Student: An aromatic phenylalanine stands out on the strands of this site, with lysines and acidic residues elsewhere on the same surface. The target is a plasmid stabilization protein from the Microgenomates group: MTYQIFYVESVLEDIQRLDNVTKKRLKKKIEIYIKNPLRYASKLISPSLGTYRWRIGNYRVVFDLKDKQVIILKIKHRREIYR

The starting binder is a nanobody: QVQLQESGGGLVQAGGSLRLSCAASGRDFSKMDLGWYRQAPGKERELVATISPRGERIYADSVRGRFTIARDNAKNTVYLQMNSLNPEDTAVYYCNAELKNRGTGGSTNYWGQGTQVTVSS

How do they meet?

Tutor: All structures and binding outcomes here are computed, not measured. Numbering runs sequentially along each chain, without an antibody scheme.

That phenylalanine, target F6, lies against binder L47 and I58. Binder R57, Y59 and R64 meet target E9. Binder Y37 and E98 engage target K66, and binder K100 forms a salt bridge with target D64.

Student: What does the binder mutant Y59->W/N109->L do?

Tutor: It is predicted to bind far worse. In CDR2, Y59 rests against target E9, while N109 in CDR3 grazes target K66. The mutant cannot be placed reliably, so the cause is unclear.

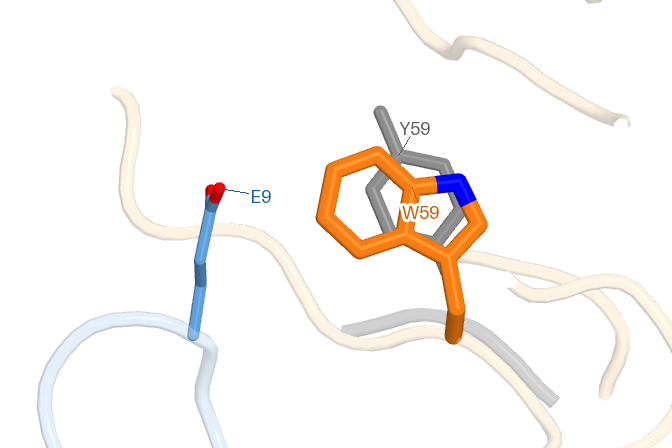
Y59->W beside target E9, with the old side chain gray, the new one orange and target residues blue. Each close-up shows one of several predicted models, with close polar atoms joined by dashes; the text counts only contacts that most of the models share.

Student: And R57->G/I58->L/N109->Y?

Tutor: Predicted binding is again far worse, with no dependable pose. Originally, R57 makes a backbone hydrogen bond with target E9, and I58 covers target F6, V8 and I71. Glycine might loosen that backbone, but no replacement is isolated.

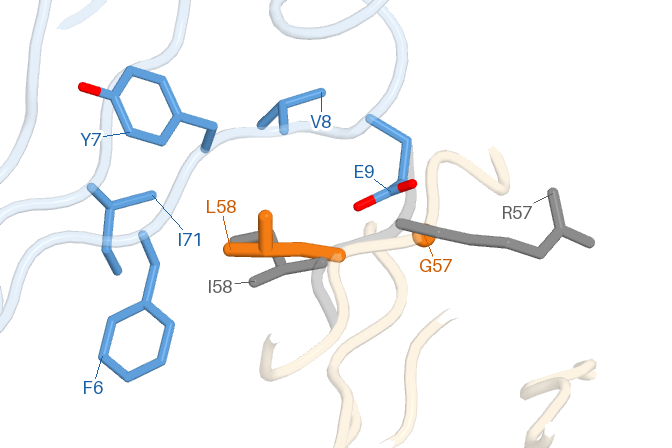
R57->G/I58->L laid onto the earlier pose, near target F6, V8, E9 and I71.

Student: What about E56->R/R102->P?

Tutor: It is expected to bind far worse, and its placement is uncertain. E56 in CDR2 leans on target V8, whereas R102 in CDR3 has no regular partner. Either charge reversal or a stiffened loop could be responsible.

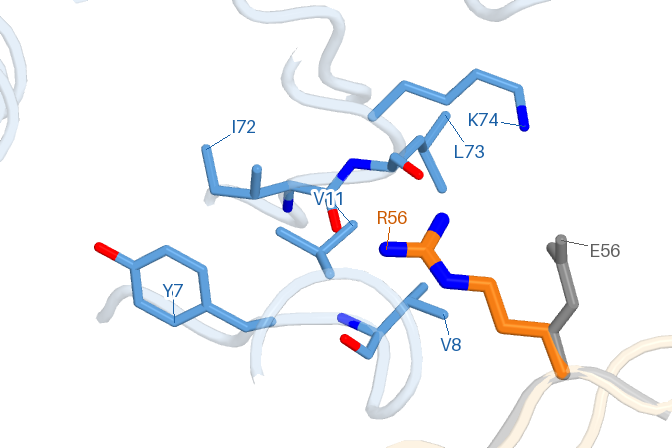
E56->R laid onto the earlier pose, near target Y7, V8 and L73.

Student: How does I58->G/K100->Y/G106->H fare?

Tutor: It is predicted to bind better and becomes the current lead. G58 only skims the patch around target F6. In CDR3, Y100 trades the bridge to target D64 for a brush with target P47, and H106 stays unengaged.

The pose shifts, however. Framework E44 and R45 gain salt bridges to target K68 and D67 respectively, and L47's backbone hydrogen-bonds to target Q4. These may outweigh the losses, which include Y37's bond to target K66 and R64's packing against target E9.

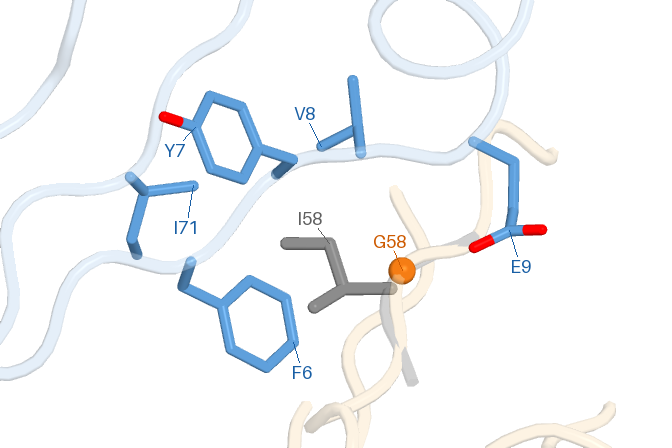
I58->G near target F6, V8 and I71.

Student: From there, E56->Y/E98->W?

Tutor: Binding is predicted to be far worse, with no settled pose. In the current lead, E56 hydrogen-bonds to target S10 and the backbone of target E9 and S10, while E98 in CDR3 pairs with target K66. Bulky rings may suit these polar spots poorly.

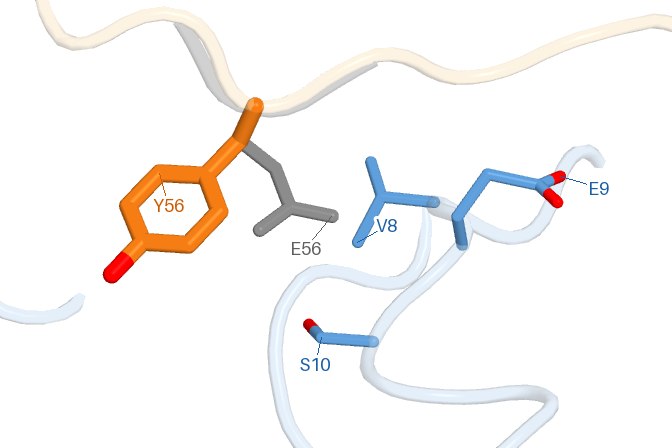
E56->Y laid onto the earlier pose, beside target V8, E9 and S10.

Student: What of G58->P/Y100->H/N109->I?

Tutor: This too is predicted to bind far worse and lacks a trustworthy pose. Proline may distort the backbone facing target F6, and isoleucine cannot keep N109's hydrogen bond to target K66. H100's share is unknown.

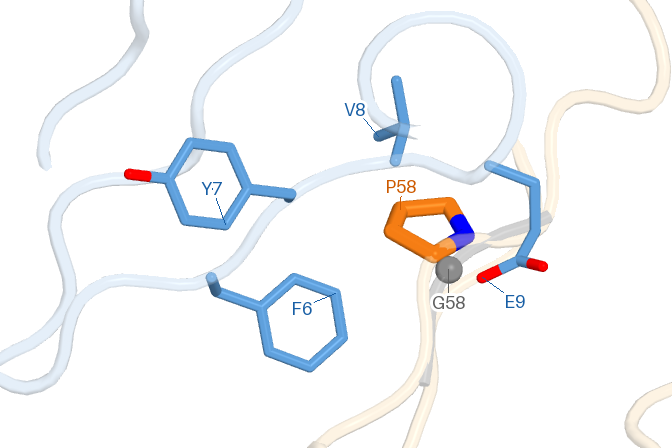
G58->P laid onto the earlier pose, beside target F6, Y7, V8 and E9.

Student: And Y100->R/T104->G?

Tutor: Predicted binding is better, making this the current lead. Where tyrosine only brushed target P47, positively charged R100 restores the salt bridge to target D64. That plausibly helps, though position 104, previously unengaged, now grazes target P47 and may contribute.

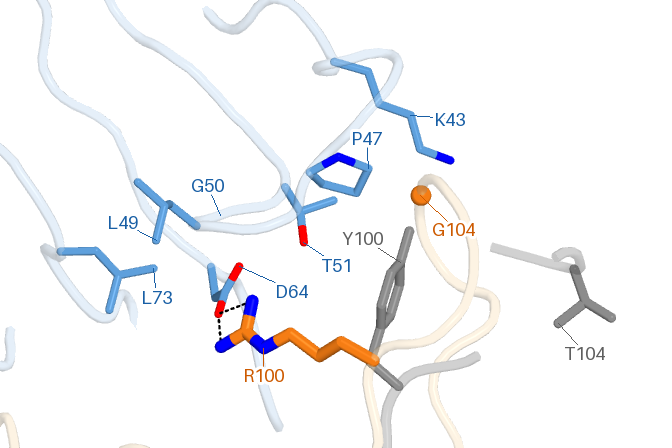
Y100->R/T104->G near target P47 and D64.

Student: What happens with G58->S/R100->L/G104->N?

Tutor: It is predicted to bind far worse, with no clear placement. Leucine cannot form the bridge to target D64, and replacing both glycines may restrict the backbone near target F6 and P47.

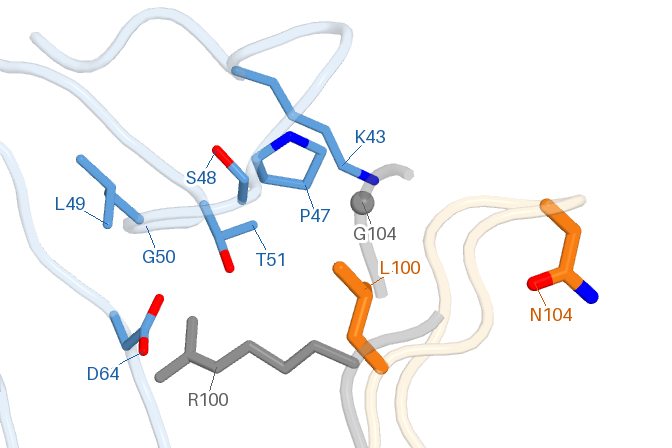
R100->L/G104->N laid onto the earlier pose, near target P47 and D64.

Student: How about N96->D/G103->F?

Tutor: Predicted binding is about the same, so the current lead stays. In CDR3, N96's hydrogen bond to target K66 becomes a salt bridge, while position 103 loses its faint contact with target P47. Framework Y37 gains packing against target Q69. An added charge pair need not bring a net gain.

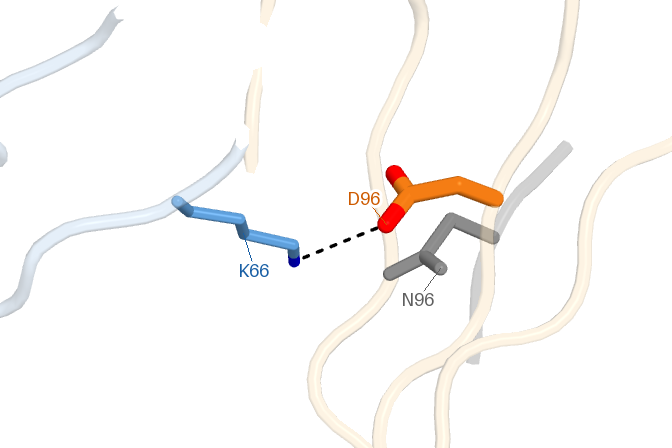
N96->D beside target K66.

Student: And G103->P/G105->M?

Tutor: Predicted binding hardly changes, and neither replacement is kept. P103 settles against target I45 and P47, a fuller contact than glycine's, but M105 finds no partner. Framework R45 loses its backbone hydrogen bond to target Q69, perhaps offsetting the new packing.

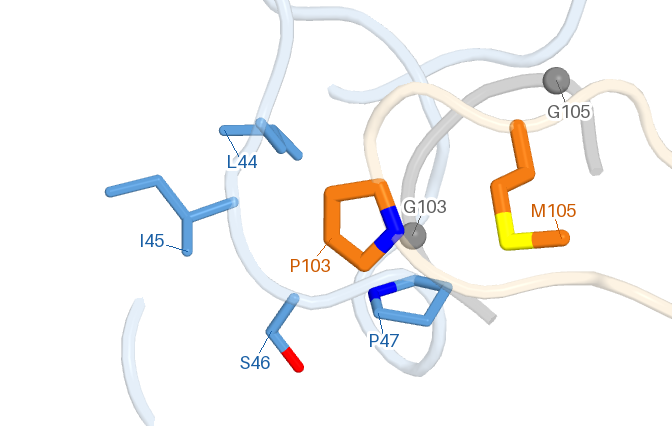
G103->P/G105->M near target I45 and P47.

Student: What does E56->D/Y59->S do?

Tutor: It is predicted to bind worse. The shorter D56 still bonds to target S10, but loses the bond to target E9's backbone and sits near that residue's negative charge. S59 gives up tyrosine's packing against target E9. Either change could hurt.

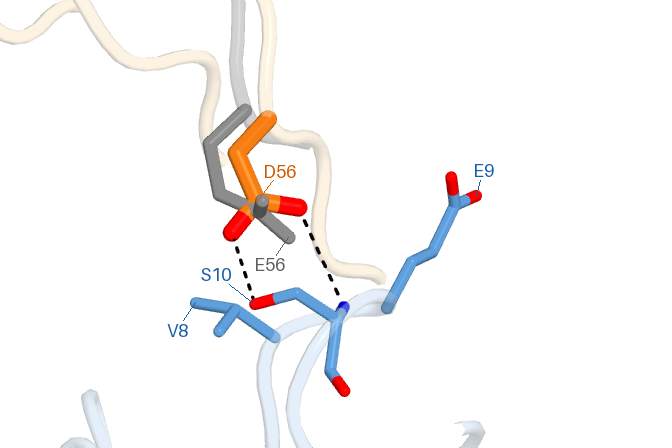
E56->D beside target V8, E9 and S10.

Student: And R57->Y/R100->H/N109->Q?

Tutor: The prediction is far worse binding. Y57 keeps the backbone bond with target E9, but H100 loses the bridge to target D64 and Q109 the hydrogen bond to target K66. Histidine, short and mostly neutral, is probably a poor stand-in for arginine. Binder E56 and R45 also lose contacts.

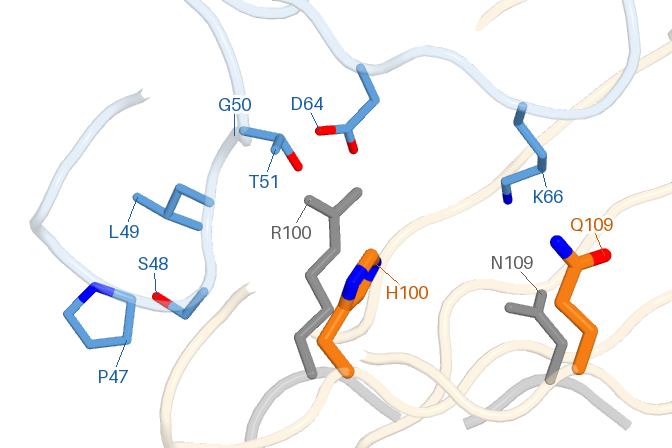
R100->H/N109->Q near target P47, D64 and K66.

Student: What about E98->A/N109->R?

Tutor: It is expected to bind far worse, and no reliable pose emerges. Both original residues engage target K66. Alanine offers that lysine no polar group, and arginine may repel it.

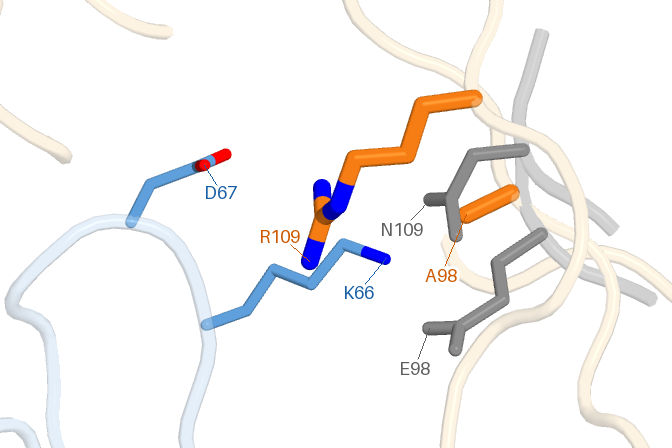
E98->A/N109->R near target K66 and D67.

Student: How does Y59->R/R100->S fare?

Tutor: Predicted binding is far worse, with the pose unresolved. The mutant removes both the ring against target E9 and the charge paired with target D64, so their effects cannot be separated.

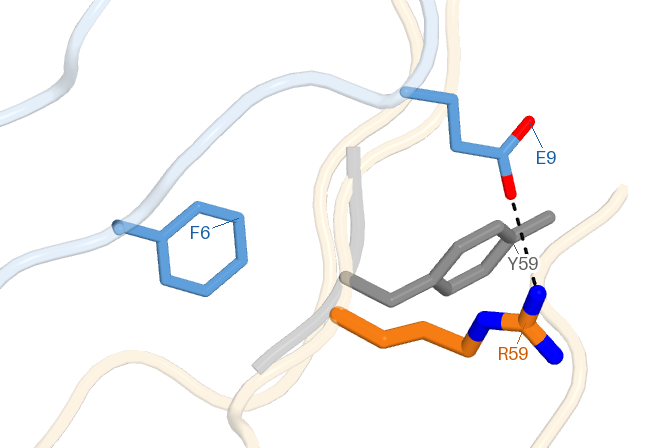
Y59->R near target F6 and E9.

Student: And E98->S/T108->E?

Tutor: This is predicted to bind better and becomes the current lead. S98 hydrogen-bonds to target K66 in place of a salt bridge. E108, like the threonine before it, has no lasting target contact, and binder D33 now lies near the like-charged target D64. These contacts do not explain the gain.

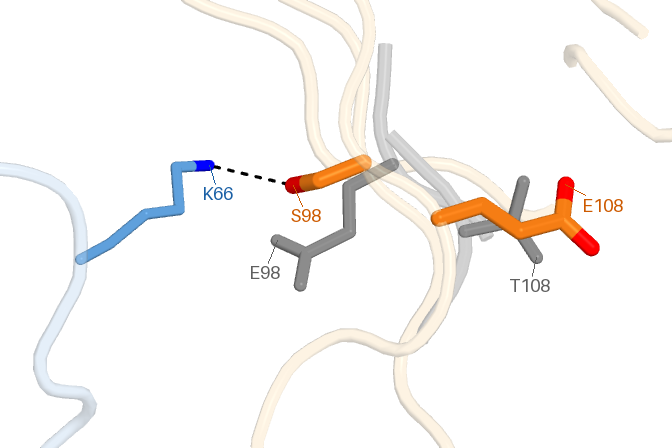
E98->S/T108->E with target K66.

Student: What of Y59->R/H106->S?

Tutor: Worse binding is predicted, although R59 forms a salt bridge with target E9 and R100 gains contacts. The tyrosine ring is gone, as are H106's light contacts with target D64 and K66, and N96's bond to target K66. The gains apparently fail to compensate.

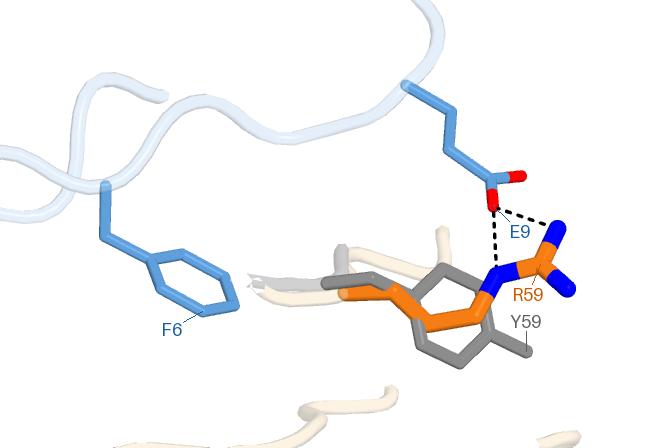
Y59->R beside target F6 and E9.

Student: And D33->Q/R102->N?

Tutor: It is predicted to bind worse. Q33 in CDR1 removes the like charge near target D64, and N102 rests on target P47, which arginine only grazed. Both look helpful, so the contacts leave this unexplained.

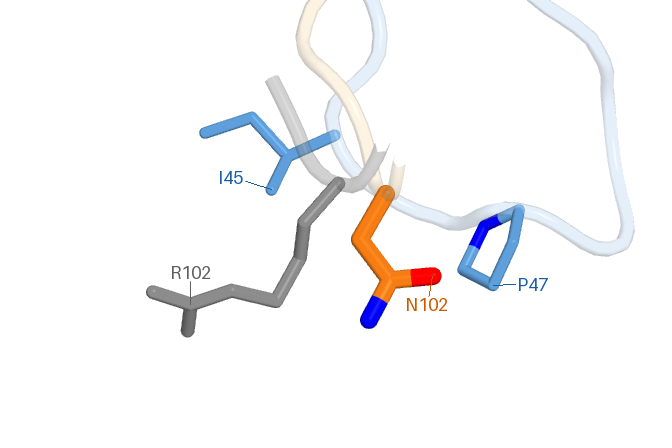
R102->N near target I45 and P47.

Student: Which design is best overall?

Tutor: The one carrying I58->G/E98->S/K100->R/T104->G/G106->H/T108->E. It is predicted to bind far better than the start, with moderate confidence in its interface: QVQLQESGGGLVQAGGSLRLSCAASGRDFSKMDLGWYRQAPGKERELVATISPRGERGYADSVRGRFTIARDNAKNTVYLQMNSLNPEDTAVYYCNASLRNRGGGHSENYWGQGTQVTVSS

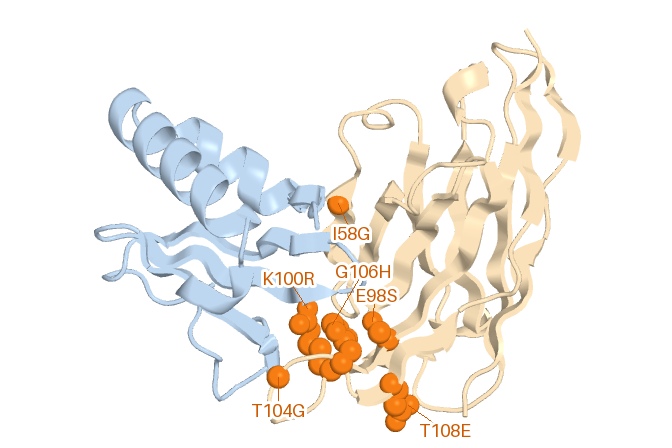
The final complex, with the target pale blue, the binder pale orange and side chains that differ from the start as orange spheres.

Student: So what does this target want from a binder?

Tutor: The predictions favor a hydrophobic L47 against target F6 and I71, with framework E44 and R45 matching the charges of target K68 and D67. Around target V8 to S10, they favor glutamate at binder position 56, a backbone bond from 57, glycine at 58 and tyrosine at 59. They also favor arginine at 100 for target D64, and small hydrogen-bonding partners for target K66: binder N96, S98 and N109.

They disfavor mutants that replace E56, Y59 or N109, remove the positive charge from R100, or put alanine or tryptophan at 98. Because the replacements come in groups, each single-position preference remains an inference.